A phenylalanine on a β-strand of the target, a GNAT family acetyltransferase from Lachnospiraceae, lies within the site covered by an 86-residue minibinder. The binder meets the site with its first strand and two helices. All structures and effects on binding described here are computational predictions, and none is a measurement.

Target sequence: MIDRHSLLALNFYKKSPFTGSDGNMRYRVEKIEFPIPDTEDEKEVKLQATIWPGPFAFAKTDEEKMTRQTADFSEEGLCALVDWLNEKQPEF

Starting binder sequence: GKAEEIAYEITESPEYYALAEIELGDFHLIAARDKKSGNYYLFAFMTKSKNGKVYRLKIDAEVKSPAQALLMYADKIIKKFLEENQ

This is the structural model for those sequences.
Amino acid sequence: MIDRHSLLALNFYKKSPFTGSDGNMRYRVEKIEFPIPDTEDEKEVKLQATIWPGPFAFAKTDEEKMTRQTADFSEEGLCALVDWLNEKQPEF
Amino acid sequence: GKAEEIAYEITESPEYYALAEIELGDFHLIAARDKKSGNYYLFAFMTKSKNGKVYRLKIDAEVKSPAQALLMYADKIIKKFLEENQ
């Protein structure tokens, strides 16, 4: 079972992704950015969790085996991703 | 690349359960648990490694949060990598 303390502080994700494991579920949490339509250079920042079955690394796992969830770039968003990871973990 | 190969040798190894991975600056850091001994190891190597060098540190204590352990020991294992490989 993943708790919030298993993930790093929100500020970590401004610069780097994190990859972890819980049983046969591997997961990656990272910042993603979307251009905001009709603005010059403004971007919306979100968190994204990606999950896939082990034992292979993210780079060696077929895209079709991956499932993703996004959340706001915030403490509440990280907590929501933790809940989602735990909801999905029994499927692995 | 060479760094990707190092990461695969650790995370896909029959010897280790890979527990956590982060990138900090020029370094890739991995926490893993040895399947046979149950010992925890932290690995450090450069993200743009050309020579394949890796530093491994054994942690003698119980590790409840592999992610926090990587951050706690990051400066130490990077310093040790540099001392042994530059």
């Amino acid at each position: 079972m993943i708790d919030r303390h298993s993930l790093l502080a929100l500020n970590f994700y401004k610069k780097s992704p994190f990859t972890g494991s819980d049983g046969n579920m591997r997961y990656r949490v990272e910042k993603i950015e979307f251009p905001i339509p009709d603005t010059e250079d403004e971007k919306e920042v979100k968190l994204q969790a990606t999950i896939w079955p082990g034992p292979f690394a993210f780079a060696k796992t077929d895209e079709e085996k991956m499932t993703r969830q996004t959340a706001d770039f915030s403490e509440e968003g990280l907590c929501a991703l933790v809940d989602w990871l735990n909801e999905k973990q029994p499927e692995f | 690349g060479k760094a990707e190969e190092i990461a695969y040798e650790i995370t896909e190894s029959p010897e280790y359960y890979a527990l956590a991975e982060i990138e900090l600056g020029d370094f890739h850091l991995i926490a893993a648990r040895d399947k046979k001994s149950g010992n925890y190891y932290l690995f450090a190597f450069m993200t743009k490694s050309k020579n394949g060098k890796v530093y491994r540190l054994k942690i003698d204590a119980e590790v409840k949060s592999p992610a926090q352990a990587l951050l706690m020991y990051a400066d130490k294992i990077i310093k040790k990598f540099l001392e042994e490989n530059q």

In the starting model, the binder's first strand runs alongside target F18 to S21. Its first helix faces the target loop carrying F56, A57 and K60, and its second helix rests against target L8 and F18. Each variant is made from the best design so far, the incumbent, and compared with it. All mutations are in the binder.

The first variant combines A20R and Q68R. Binder A20, in the first strand, rests on target F18, while Q68, in the second helix, only grazes target H5, L7 and L8. The pair is flagged as probably looser in predicted binding than the incumbent, and is dropped. The variant has no reliable placement on the target. A long, charged arginine may fit poorly where a methyl group meets an aromatic ring, although either mutation could be responsible.

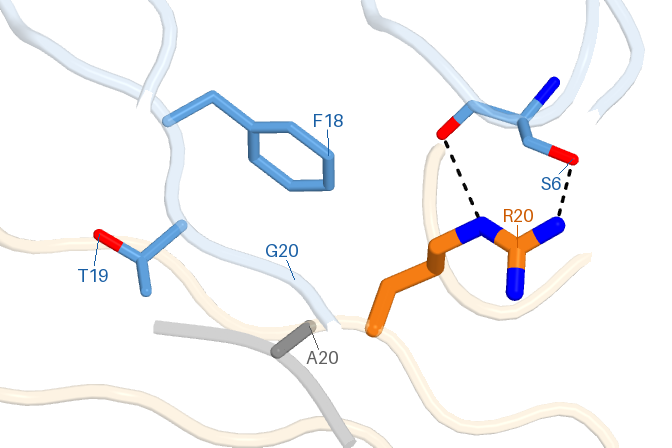
A20R near target S6, F18, T19 and G20, with the old side chain gray, the new one orange and target residues blue. Here and below, any dashes link polar atoms that lie close in one sampled model; the text follows the consensus of the predictions, so the two can differ.

T11I alters a first-helix threonine that lightly brushes target R26 and P55. Incorporating it is predicted to boost affinity greatly, and the variant becomes the incumbent. I11 sits against target A57, and binder Y17 now leans on target S21 and hydrogen bonds to the backbone of target G23. Isoleucine keeps threonine's branched shape but is larger and wholly nonpolar, which probably suits the A57 methyl group and may help seat the nearby strand.

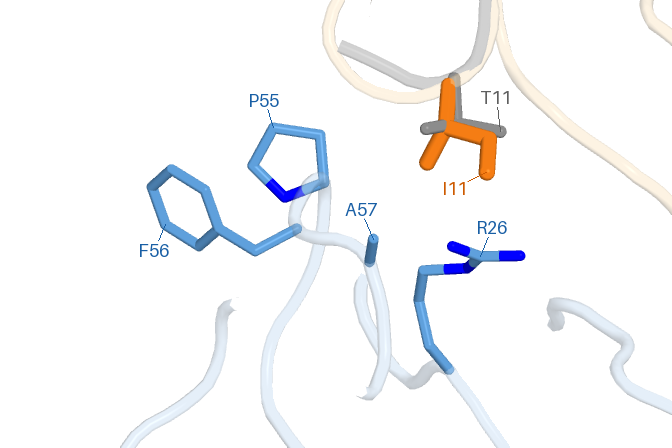
T11I with target R26, P55, F56 and A57.

N51E changes a loop asparagine that has no lasting contact with the target. Against the incumbent, modelled binding is about equivalent, and the mutation is not kept. E51 also stays clear of the target, so its charge presumably has little to act on.

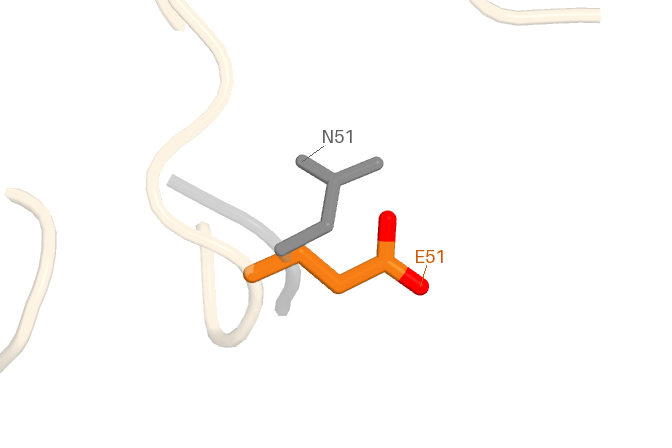
N51E, with no target residue close enough to be drawn.

L71E replaces a second-helix leucine that lies against target L8. The prediction flags it as probably looser than the incumbent, which stays. E71 still reaches L8, so the likely cost lies in the chemistry of the contact: a carboxylate prefers water and is a poor substitute in a pairing of leucines.

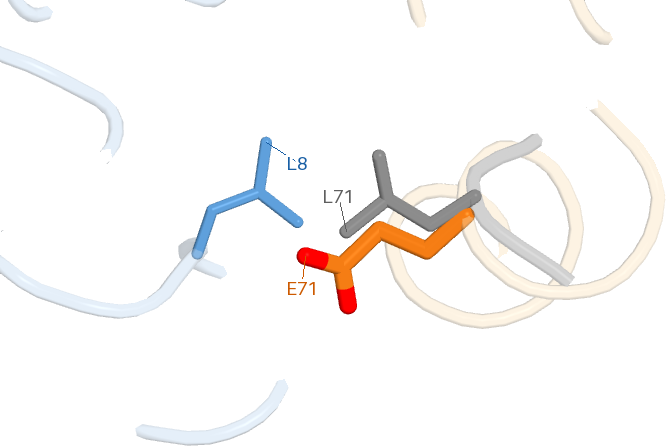
L71E beside target L8.

E21L falls in the first strand, where binder E21 shares a backbone hydrogen bond with target T19, rests against that residue and forms a salt bridge with target R26. Incorporating it is expected to reduce affinity sharply, and it is discarded. L21 preserves the backbone bond but loses both the packing and the salt bridge. Strand pairing alone appears not to make up for an acidic side chain that reaches the arginine.

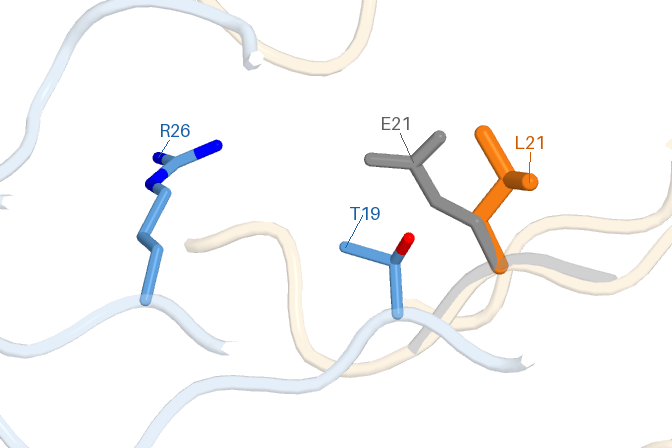
E21L with target T19 and R26.

S65T and L82K come together. Binder S65, in a loop, hydrogen bonds to the backbone of target H5, and L82, in the second helix, makes no consistent target contact. Relative to the incumbent, predicted binding is stronger, and both mutations are carried forward. T65 only skims H5, and K82 remains off the interface. The contacts do not explain the gain, and neither mutation can be credited alone.

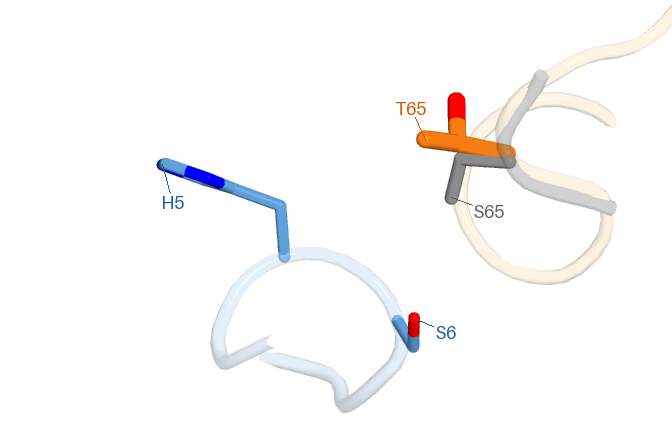
S65T near target H5 and S6.

The next variant carries E21P, E23S and A67R. Binder E21 engages target T19 and R26, E23 is in marginal contact with target F12 and S16, and A67, in the second helix, nestles against target L8 and F18. The set is flagged as probably far looser in modelled binding, and the incumbent stands. No dependable bound arrangement emerges. Proline lacks the amide hydrogen used in strand pairing and cannot form the salt bridge, while arginine may crowd a nonpolar patch, but these possible costs cannot be separated.

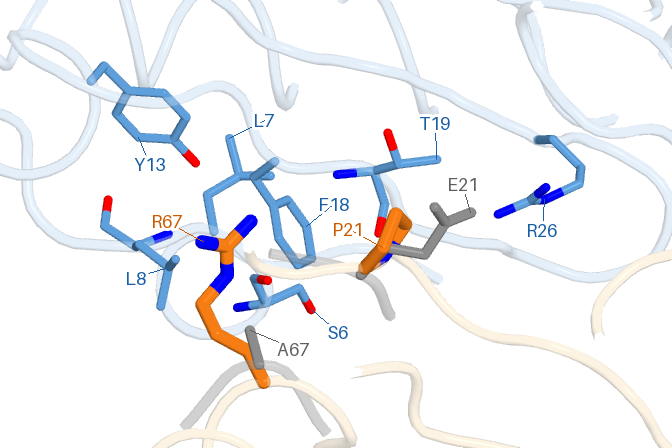
E21P and A67R, laid onto the earlier design's pose, with target residues including L8, F18, T19 and R26.

A18H and A20L enlarge two alanines of the first strand. The backbone of binder A18 hydrogen bonds to target S21, and A20 rests on target F18. Incorporating both is predicted to reduce affinity greatly, so neither is kept. H18 contacts target G20 and R26 and hydrogen bonds to target S21, L20 still meets F18, and the backbone of binder I11 gains a bond to R26. However, binder Y17 loses its hold on target S21 and G23, and binder E21 loses its salt bridge. The added bulk seems to displace interactions worth more than those it creates.

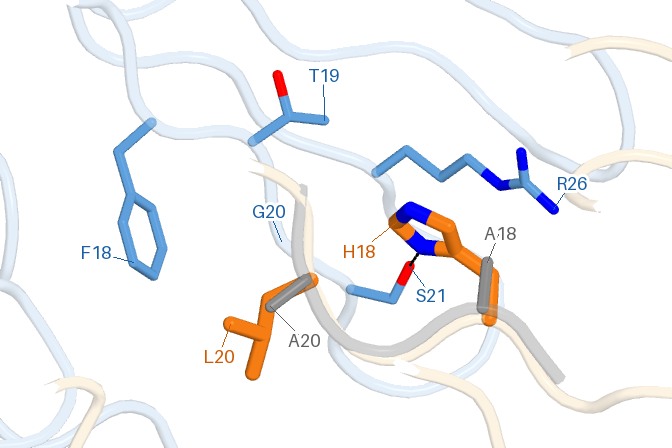
A18H and A20L with target F18, T19, G20, S21 and R26.

Y8E is paired with E21L. Binder Y8, in the first helix, lies across target A57, A59 and K60, while E21 engages target T19 and R26. Against the incumbent, computed binding is weaker, and the pair is set aside. E8 retains contact with A57 and K60 but not A59, L21 keeps only its backbone bond, and the backbone of binder I11 bonds to R26. The missing salt bridge is again a plausible cause. The decline is milder than for E21L alone, but the incumbent has changed, so a benefit from Y8E is uncertain.

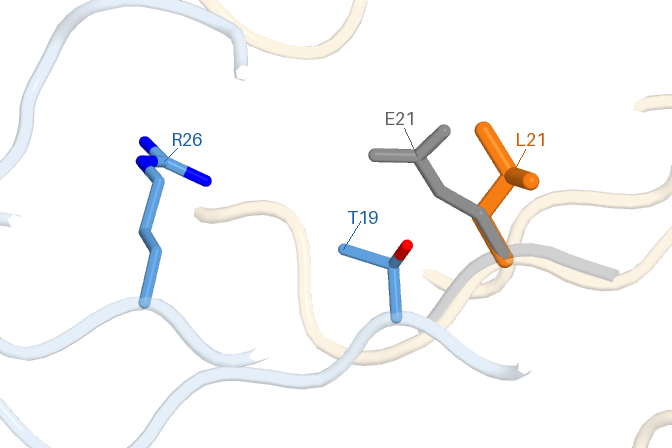
E21L in this variant, with target T19 and R26.

E4R, Y8V and K53L are introduced together. Binder E4, in the first helix, and K53, in a loop, have no persistent target contact, whereas Y8 covers target A57, A59 and K60. The prediction flags this variant as probably tighter, and it becomes the incumbent with all three mutations. Binder R4 lies against A59 and hydrogen bonds to its backbone, V8 touches K60, and L53 stays away from the target. Binder E12 trades a salt bridge with K60 for close packing against A57 and K60. Arginine's reach and valine's smaller size may let the helix fit this loop better, though no mutation is tested alone.

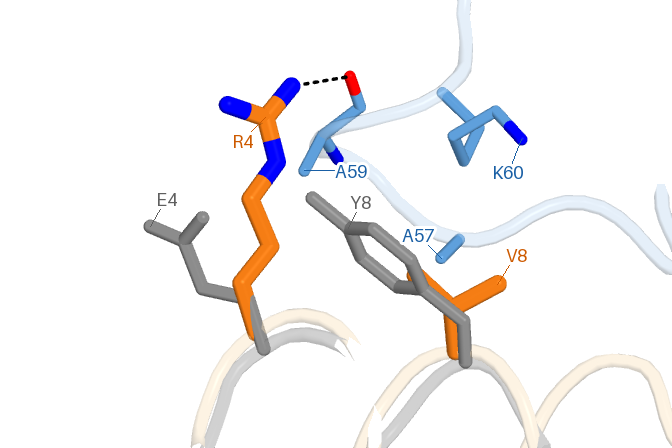
Y8V and E4R with target A57, A59 and K60.

R4L and A20F change the binder arginine that holds target A59 and the alanine that meets target F18. Incorporating them is expected to reduce affinity, and the incumbent is retained. L4 hardly reaches A59, while F20 remains against F18. Binder Y17 gains a bond to the backbone of target D22 and binder A67 gains contact with target L7, but binder E12 loses its packing against target A57 and K60. Leucine's side chain cannot donate arginine's hydrogen bond, and the large ring may shift the binder; either could contribute.

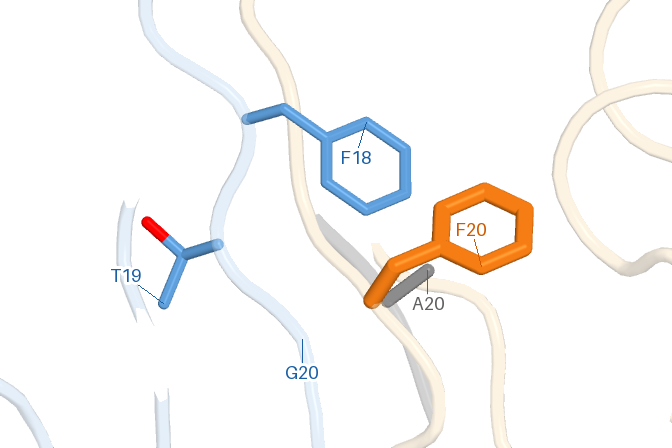
A20F with target F18, T19 and G20.

A67R and L71Q both lie in the second helix, where A67 contacts target L8 and F18 and L71 contacts L8. Compared with the incumbent, predicted binding is much weaker, and the pair is dropped. R67 touches L8 and hydrogen bonds to the backbone of target L7, but sits near the like charge of the target's own R4. Q71 no longer holds the target. Along the strand, binder L19 loses its backbone pairing with target S21, and binder E21 its packing against target T19. Charge repulsion and poorer nonpolar cover probably unsettle the interface beyond the helix itself.

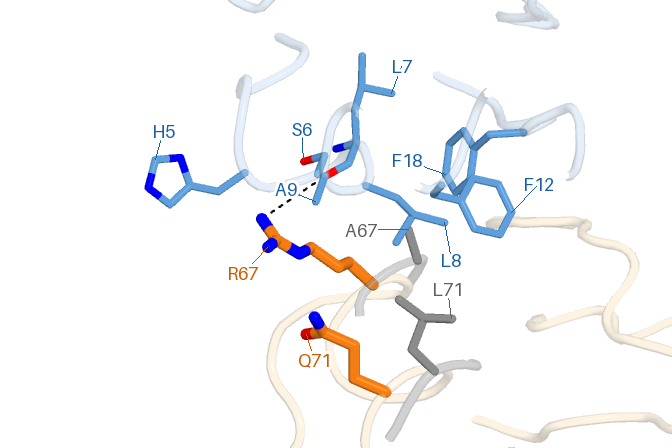
A67R and L71Q with target residues including L7, L8, F12 and F18.

I11K and E12H alter neighbours in the first helix. Binder I11 sits against target A57, while E12 contacts target F56, A57 and K60 and hydrogen bonds to the A57 backbone. The pair is flagged as probably much looser in computed binding, and is not adopted. The model cannot place this variant with confidence. Removing a nonpolar contact and making the helix more positive near target R26 and K60 may both be unfavorable.

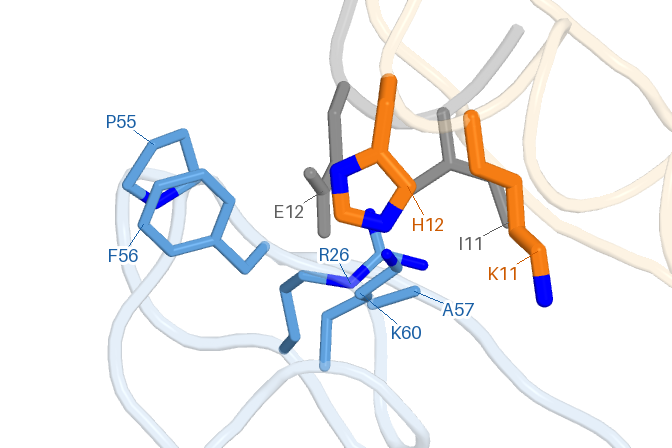
E12H and I11K with target R26, P55, F56, A57 and K60.

E12W and A20I replace the same glutamate, set against target F56, A57 and K60, and the alanine on target F18. Incorporating them is predicted to reduce affinity steeply, leaving the incumbent in place. The bound position is too uncertain to assign contacts. Both replacements add bulk at close contacts, so crowding at either is a reasonable inference.

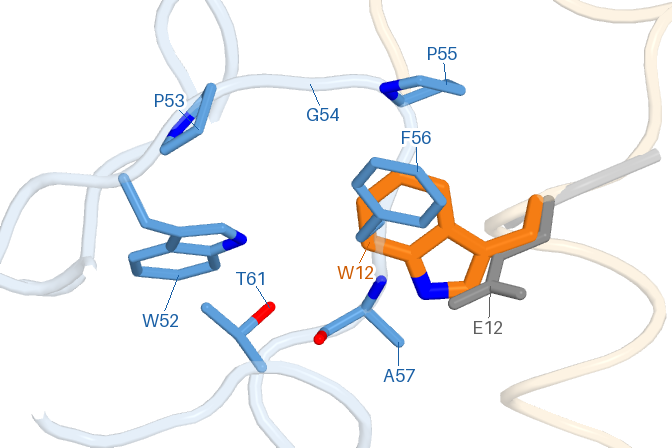
E12W, laid onto the earlier design's pose, with target residues including W52, P55, F56 and A57.

E12D and A20P revisit those binder positions, facing the target's F56 loop and F18 respectively. Against the incumbent, modelled binding is far weaker, and both are discarded. Again no trustworthy complex results. Aspartate keeps the charge but may be too short to reproduce the glutamate's contacts, and proline may distort the strand. Their separate effects are unknown.

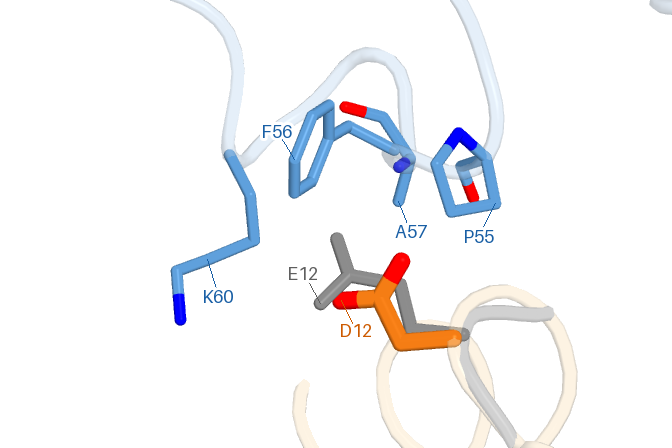
E12D, laid onto the earlier design's pose, with target P55, F56, A57 and K60.

Y17L replaces the first-strand tyrosine that leans on target S21 and hydrogen bonds to the backbone of target G23. The prediction flags it as probably looser than the incumbent, and it is not kept. L17 makes no stable target contact, and binder E12 loses its packing against target A57. Leucine is shorter and has no hydroxyl, which likely accounts for the loss.

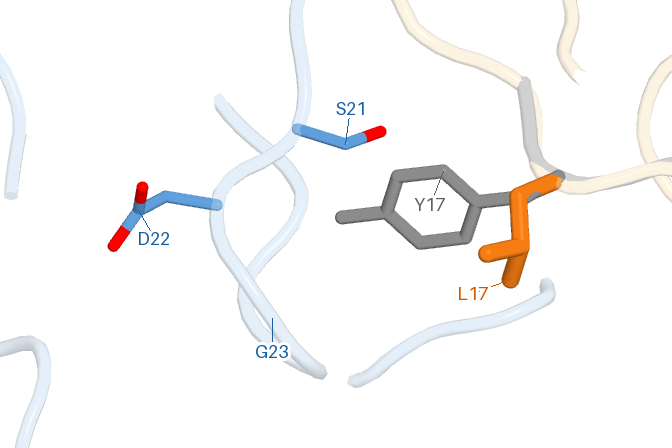
Y17L with target S21, D22 and G23.

The best design overall carries E4R, Y8V, T11I, K53L, S65T and L82K. It is predicted to bind far better than the starting design, and its interface is modelled with confidence.

Final binder sequence: GKAREIAVEIIESPEYYALAEIELGDFHLIAARDKKSGNYYLFAFMTKSKNGLVYRLKIDAEVKTPAQALLMYADKIIKKFKEENQ

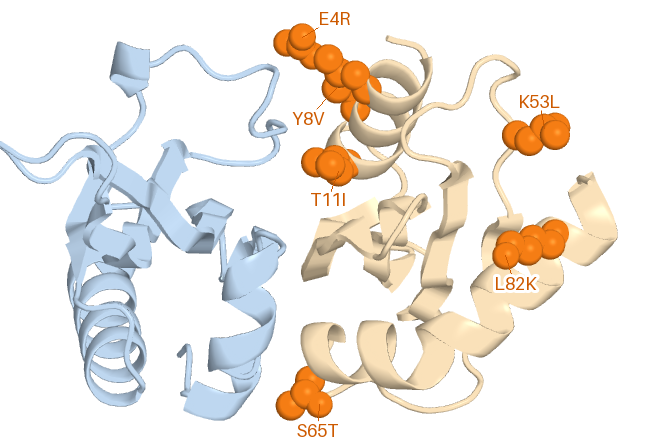
The whole final complex, with the target pale blue, the binder pale orange and side chains that differ from the start shown as orange spheres.

The predictions favor a binder whose first strand pairs with the backbone of target T19 and S21. On that strand they favor glutamate at binder position 21, to reach target R26, and tyrosine at 17, to reach target G23; single mutations support both. Binder A20 and I22 cover target F18. A small residue appears preferable at 20, although every replacement there comes with another mutation.

In the first helix, the clearest preference is for nonpolar isoleucine at 11, against target A57. Combined mutations also point to glutamate at 12, and to arginine at 4 together with valine at 8, along the target loop from F56 to K60. In the second helix, the predictions favor leucine at 71 and, less certainly, alanine at 67 as nonpolar cover for target L8. They disfavor charged side chains against target L8 and F18, proline or added bulk in the middle of the pairing strand, and new contacts gained at the expense of the salt bridge to target R26.